# An antibody Fv against a bacterial HMA domain, swap by swap

The starting design is an antibody Fv that sits across two helices and the neighbouring loops of its target, an HMA domain-containing protein from Pseudomonadota. All the structures and outcomes here are computed, not measured.

Target sequence: MTTLTIPDMHCGKCRASVEAALRGLEQVRDVCFDAEARLAHVIGDASDPTLIAVLNDIGFDAQIQP

Starting design: VH: QVQLVESGGGVVQPGGSLRLSCAASGFTFSKHAMHWVRQVPGKGLEWVAIIMRNGKNKYYADSVQGRFTISRDNSKKTLFLRMNSLRAEDTAVYYCAKLPGLFSSENYWGQGTLVTVSS VL: DIQMTQSPSTLSASVGDRVTITCRASQGVRDSLAWYQQKPGKAPKLLIYKASSLDSGVPSRFSGSGSGTEFTLTITSLQPEDFATYYCQQYGNGITFGQGTKVEIK

Predicted complex (target, then binder):
Amino acid sequence: MTTLTIPDMHCGKCRASVEAALRGLEQVRDVCFDAEARLAHVIGDASDPTLIAVLNDIGFDAQIQP
Amino acid sequence: QVQLVESGGGVVQPGGSLRLSCAASGFTFSKHAMHWVRQVPGKGLEWVAIIMRNGKNKYYADSVQGRFTISRDNSKKTLFLRMNSLRAEDTAVYYCAKLPGLFSSENYWGQGTLVTVSS
Amino acid sequence: DIQMTQSPSTLSASVGDRVTITCRASQGVRDSLAWYQQKPGKAPKLLIYKASSLDSGVPSRFSGSGSGTEFTLTITSLQPEDFATYYCQQYGNGITFGQGTKVEIK
Repeated sequence: MTTLTIPDMHCGKCRASVEAALRGLEQVRDVCFDAEARLAHVIGDASDPTLIAVLNDIGFDAQIQP
Repeated sequence: QVQLVESGGGVVQPGGSLRLSCAASGFTFSKHAMHWVRQVPGKGLEWVAIIMRNGKNKYYADSVQGRFTISRDNSKKTLFLRMNSLRAEDTAVYYCAKLPGLFSSENYWGQGTLVTVSS
Repeated sequence: DIQMTQSPSTLSASVGDRVTITCRASQGVRDSLAWYQQKPGKAPKLLIYKASSLDSGVPSRFSGSGSGTEFTLTITSLQPEDFATYYCQQYGNGITFGQGTKVEIK
């Protein structure tokens, strides 16, 4: 499980866009959100750079939470 | 018209260092992750490194991890690769590139700059 | 992590031939697959992205197909300018290039 901090994920439409982008990766099996904390929990085998890059493609910066 | 122009290649001894630069124009540089890709003359392409658009997230191929540092200056539209502890197997043409992503079809390559590591 | 294997490594063909190059991924990448053409002394040029989408300005004799682990590049009527080396590249998980396929004059 990889946890991403996504500071600009402010609303339901933002979360929906982030979810759709992450689920577009074959190596992503599931995505769960903690909207108050601006977190996405990603289940699967997608690499960290791939997760961050797909969000960059749709205009969201993200960080891997240690 | 998009341009990526690499510079800083040359001949260096094993263990030496070089700093490559890539000047970008004709697109919104600060909105894209950028890559370095290398090619040993007469051989295939090898991905080297990526830097995300904010300059903070950086990832490397295992073969260069700990020796190479990618960086960018978005205000100057410039991508950099600092190469330390160079080895003979680092001899290649180095390309600055924007590569396709899941939601980005844009693809740009520079002309490449040759790095030769020899005694 | 995802290995890309192209076949054949070298292909001899004549102008007008139909040419097919294959690329196999060690893990599924859905349609996150690009094809490049490279001529000696030049940077790679994108032909196809998302497995089958033609990049702007690429002639319609080029086509891509496949998904998951198996992909093909087809040139339906080889032209003199098509003698080059072709690379596949996956971007579904990390970035990996195939080893290349050289298309030579028969």

Residues are numbered sequentially along each chain, without an antibody numbering scheme. VH and VL mark the binder's residues.

CDR-H2 lies along the target helix running from D48 to I58 and reaches D61 in the loop beyond. CDR-H3 rests VH L102 and F103 between that helix and the one carrying the target's A21 and G24. VL makes hydrogen bonds around the target's E26 and S47. Each mutant is built on the best design so far and compared with it.

## CDR-H2 at either end of the helix

Q: Does VH R53K render the binder less effective at binding the target?

A: Yes, it is predicted to be less effective. Arginine lies against the target's N56 and G59, forms a salt bridge with D61 and hydrogen-bonds to the G59 backbone. Lysine keeps the packing and the salt bridge but loses the bond to G59, and a new contact between VH L102 and the target's L25 does not compensate. Arginine's broad guanidinium group probably serves several partners better than lysine's single amine can. R53 stays.

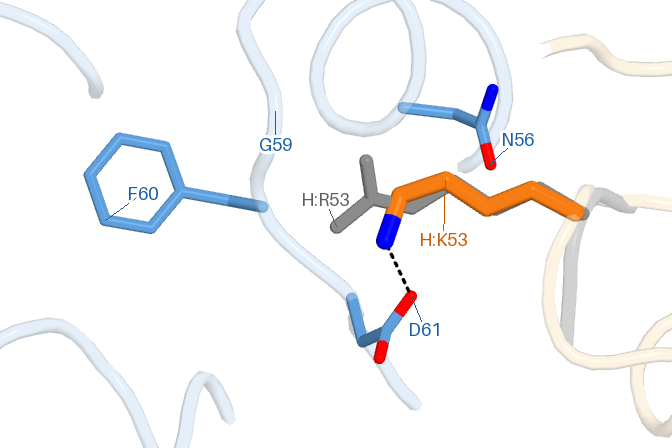
VH R53K beside the target's N56, G59 and D61, with the old side chain gray, the new one orange and target residues blue. In every panel, a dashed line is a polar contact in that particular model; a bond that most other predictions lack is treated as absent in the text.

Q: Is the effect of VH Y59R on predicted affinity positive, negative, or null?

A: Essentially null. Tyrosine covers the target's D48, P49 and I52 at the start of the helix. Arginine keeps P49, gives up I52 and forms a salt bridge with D48. Nearby, VH M52 loses touch with the target's N56, while VH L102 picks up L25. It looks like an even trade of packing for charge pairing, and tyrosine is kept.

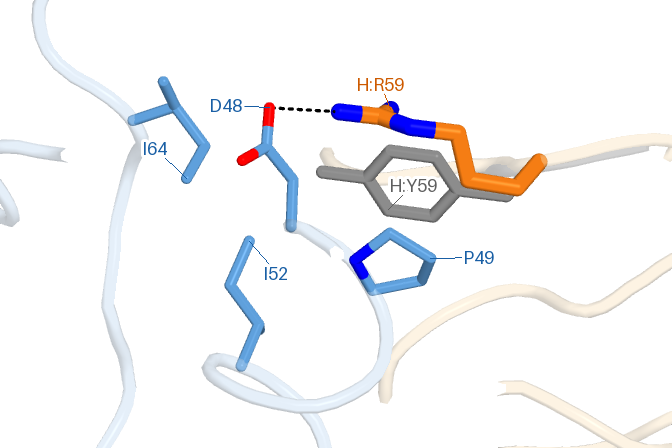
VH Y59R with the target's D48, P49 and I52.

## Small residues in CDR-H3 and CDR-L3

Q: How's modelled binding affected by VH S104Y?

A: Very negatively. Serine only grazes the target's D57, and with tyrosine the complex cannot be placed reliably, so there are no new contacts to read. A large ring may simply not fit beside the helix. The swap is dropped.

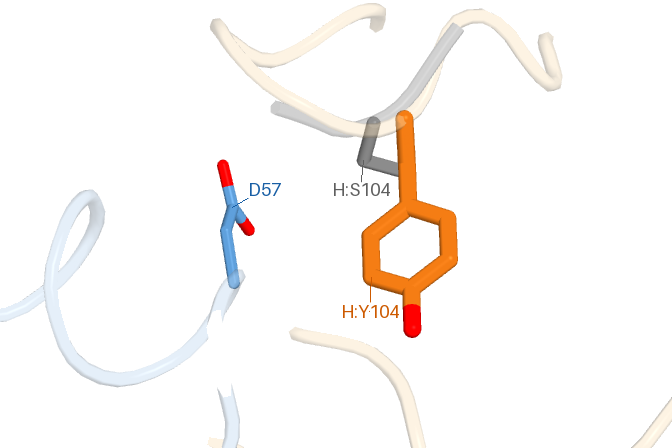
VH S104Y near the target's D57.

Q: Should I prioritize VL G92N when choosing which binders to make?

A: No, deprioritize it; predicted binding falls steeply. This CDR-L3 glycine makes only glancing contact with the target's L25 and T50, and the mutant yields no trustworthy binding arrangement. The loop may need glycine's backbone freedom, or there may be no room for a side chain. Glycine remains.

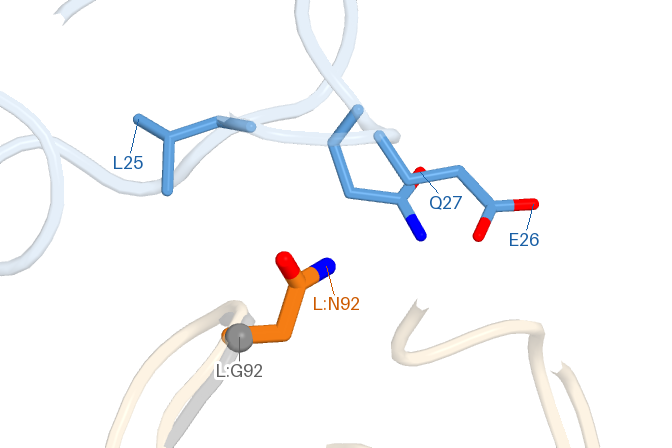
VL G92N, laid onto the earlier design's pose, with the target's L25, E26 and Q27.

## CDR-H3 around the target's D57

Q: Does VH G101L do anything to binding at all?

A: Yes, it is predicted to strengthen it. Glycine hardly reaches the target's D57, whereas leucine packs against both A53 and D57. VH S104 also gains a hydrogen bond to D57, though VH M52 loses its contact with N56. Alanine's small side chain leaves space on a helix surface, and leucine plausibly fills it. This mutant becomes the best design so far.

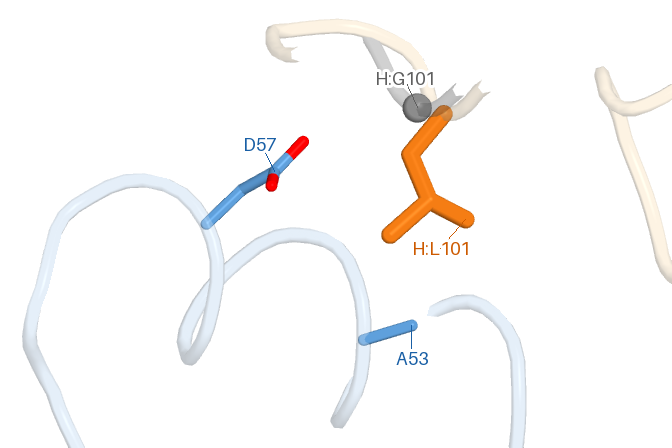
VH G101L with the target's A53 and D57.

Q: Say we engineered VH L101T into the binder. Gain, loss, or no real change in binding?

A: A large predicted loss. Leucine's packing on the target's A53 and D57 gives way to a complex with no dependable pose. Shorter reach cannot be the whole story, since glycine supported a pose here. Threonine branches right next to the backbone, which might disturb the loop. Leucine stays.

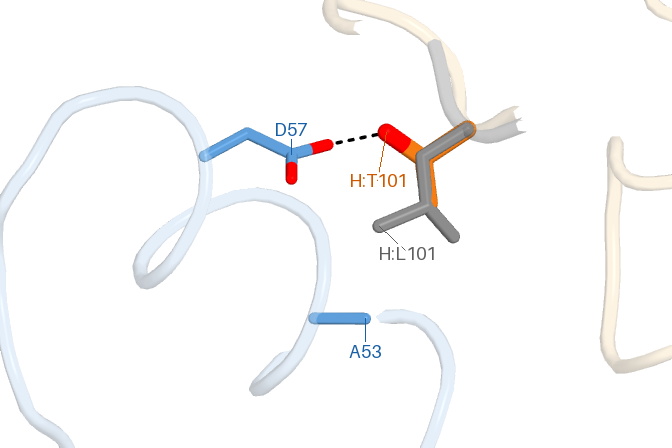
VH L101T with the target's A53 and D57.

Q: Does VH F103D make the binder less effective against the target?

A: Yes, far less effective in the prediction. Phenylalanine nestles among the target's A21, V54, D57 and I58, and its backbone hydrogen-bonds to D57. With aspartate, the model finds no convincing way to dock. The likely reason is that a negative charge replaces a ring in a mostly hydrophobic patch, right beside an acidic target residue. F103 is retained.

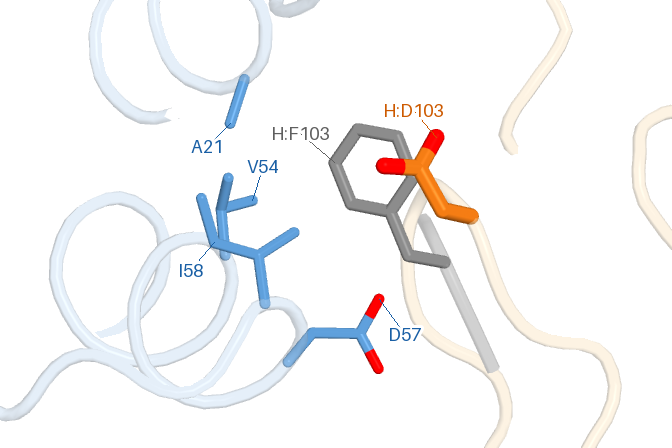
VH F103D with the target's A21, V54, D57 and I58.

## CDR-H2 around the target's I52

Q: Is the computed effect of VH Y59T on affinity positive, negative, or null?

A: Strongly negative. Of tyrosine's target partners D48, P49 and I52, threonine keeps only P49. Arginine also gave up I52, but it offered D48 a salt bridge in return. Threonine appears too short to supply either kind of contact, so tyrosine stays.

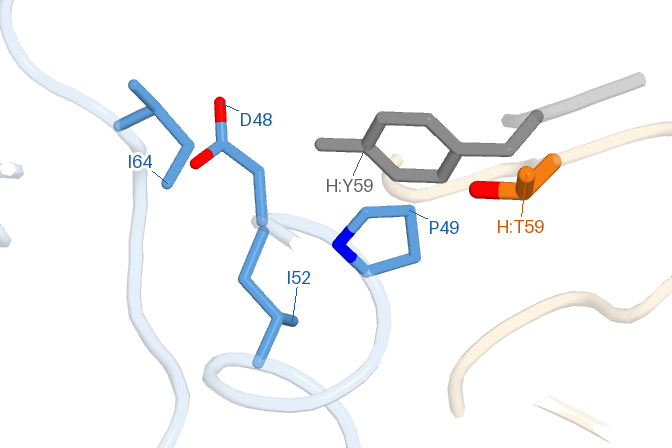
VH Y59T with the target's D48, P49 and I52.

Q: How's predicted binding affected by VH N57Q?

A: Very positively. In the best design so far, asparagine packs against the target's I52 and hydrogen-bonds to Q63. Glutamine keeps I52 and bonds to the backbone of A62 instead, while VH N54 regains a contact with D61 that it had in the starting design. The extra methylene may let the amide reach a partner less mobile than a surface side chain. The swap is carried forward alongside VH G101L.

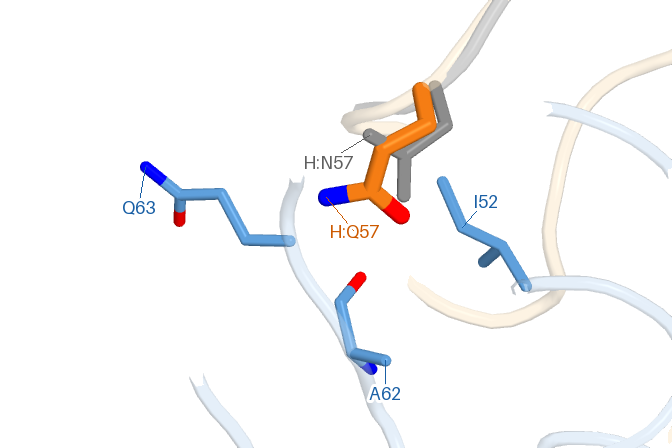
VH N57Q with the target's I52, A62 and Q63.

## VH against the target's A53 and N56

Q: Should I prioritize VH L101K when choosing which binders to make?

A: No, move it down the list; expected binding falls. Lysine might seem a natural partner for the target's D57, but it only packs against it, with no salt bridge. Leucine's contact with A53 goes, as does the hydrogen bond from VH S104 to D57. VL N93 gains a bond to the target's T50, which is not enough. The site seems to reward leucine's hydrophobic packing over charge, and leucine is kept.

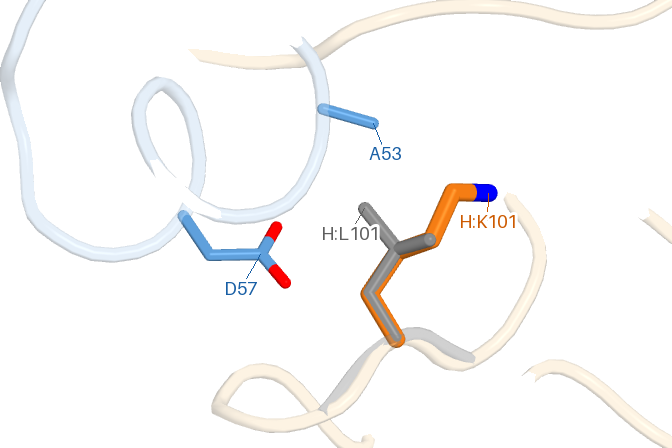
VH L101K with the target's A53 and D57.

Q: Does VH R53N do anything to binding at all?

A: Yes, it weakens it in the model. Asparagine still rests against the target's N56 but loses arginine's hydrogen bonds to N56 and G59, the packing on G59 and the salt bridge with D61. VH N54 also slips off D61. Both lysine and asparagine lose the bond to G59, which suggests that arginine's reach and shape matter along with its charge. Arginine stays.

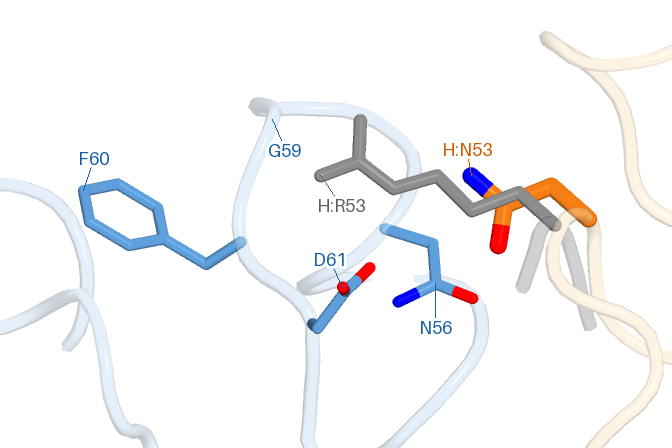
VH R53N with the target's N56, G59 and D61.

Q: Say we engineered VH A33P into the binder. Gain, loss, or no real change in binding?

A: A predicted gain. This CDR-H1 alanine only brushes the target's N56, while proline packs against both A53 and N56, with no other contacts changing. Its compact ring probably fills a small gap and may also stiffen the loop. Proline joins the best design so far.

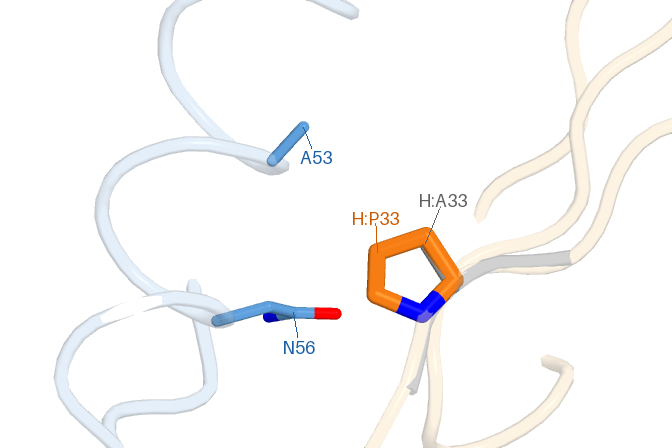
VH A33P with the target's A53 and N56.

Q: Does VH M52F render the binder less effective at binding the target?

A: Yes, much less effective by the prediction. Phenylalanine keeps methionine's contacts with the target's P49, I52 and A53, and even adds N56. The cost appears among its neighbours: VH P33 and L101 both lose A53, and VH Q57 loses its bond to the A62 backbone. The rigid ring seems to prop the interface apart where flexible methionine fits in. Methionine remains.

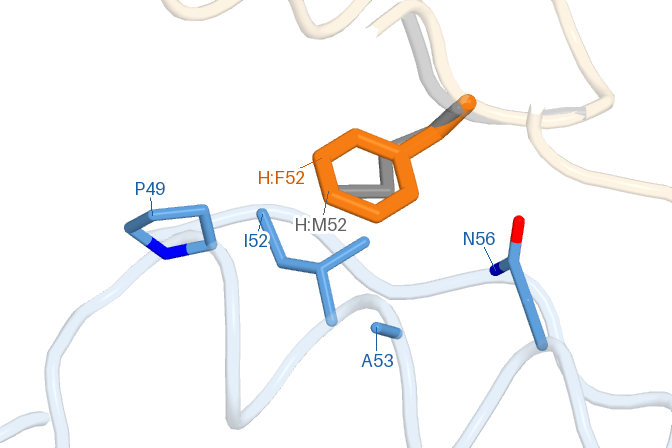
VH M52F with the target's P49, I52, A53 and N56.

## VH and VL near the start of the helix

Q: Is the effect of VH I50V on modelled affinity positive, negative, or null?

A: Negative, by a wide margin. Isoleucine lightly touches the target's P49 and A53. Valine, one carbon smaller, brushes only P49, and VH L101 loses A53 too. These modest changes do not fully explain so large a drop, though isoleucine may help support the residues around it. It stays.

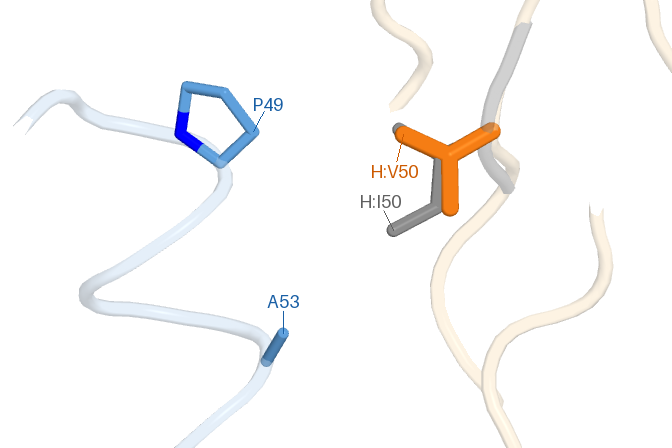
VH I50V with the target's P49 and A53.

Q: How's computed binding affected by VL N93K?

A: Very negatively. Asparagine packs against the target's Q27 and A46 and hydrogen-bonds to the D45 backbone and to both the backbone and side chain of S47. Lysine only skims D45, S47 and T50. Farther away, VH L102 and S104 lose their hydrogen bonds to the target's D57 and VL R30 loses its bond to the R23 backbone, although VH L102 gains L25. A short amide can both donate and accept hydrogen bonds, which probably suits this loop better than a long, charged chain. Asparagine is kept.

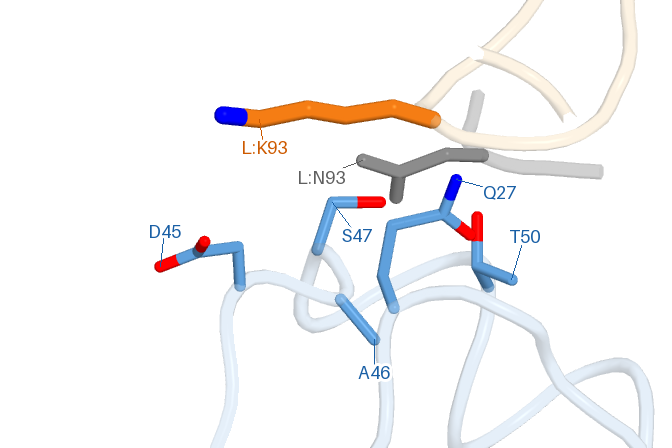
VL N93K with the target's Q27, D45, A46, S47 and T50.

## What this target wants

The best design overall carries VH A33P, N57Q and G101L, with VL unchanged. It has a confidently modelled interface and is predicted to bind far better than the starting design.

Final design: VH: QVQLVESGGGVVQPGGSLRLSCAASGFTFSKHPMHWVRQVPGKGLEWVAIIMRNGKQKYYADSVQGRFTISRDNSKKTLFLRMNSLRAEDTAVYYCAKLPLLFSSENYWGQGTLVTVSS VL: DIQMTQSPSTLSASVGDRVTITCRASQGVRDSLAWYQQKPGKAPKLLIYKASSLDSGVPSRFSGSGSGTEFTLTITSLQPEDFATYYCQQYGNGITFGQGTKVEIK

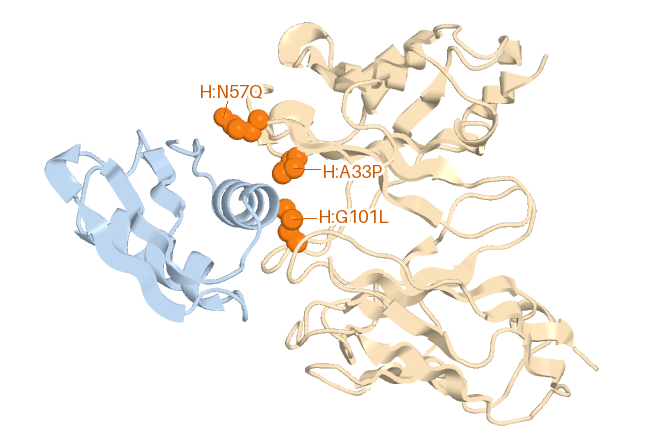
The whole final complex, with the target pale blue, the binder pale orange and the side chains that differ from the start as orange spheres.

The predictions favor a close hydrophobic fit around the target's A53, supplied by proline at VH 33, isoleucine at VH 50, methionine at VH 52 and leucine at VH 101. Next to these, they favor phenylalanine at VH 103 in the patch formed by the target's A21, V54 and I58.

Around that core, they favor side chains that reach specific partners: arginine at VH 53 for the target's G59 and D61, glutamine at VH 57 for the A62 backbone, and asparagine at VL 93 for D45 and S47. VH 59 does best with a side chain that extends to the target's D48, either tyrosine or, in the one setting tried, arginine.

The predictions argue against added bulk at VH 52, VH 104 and VL 92, and against shorter side chains at VH 50, 53 and 59. They also disfavor aspartate at VH 103, threonine at VH 101, and lysine at VH 53, VH 101 or VL 93, even with acidic target residues close by.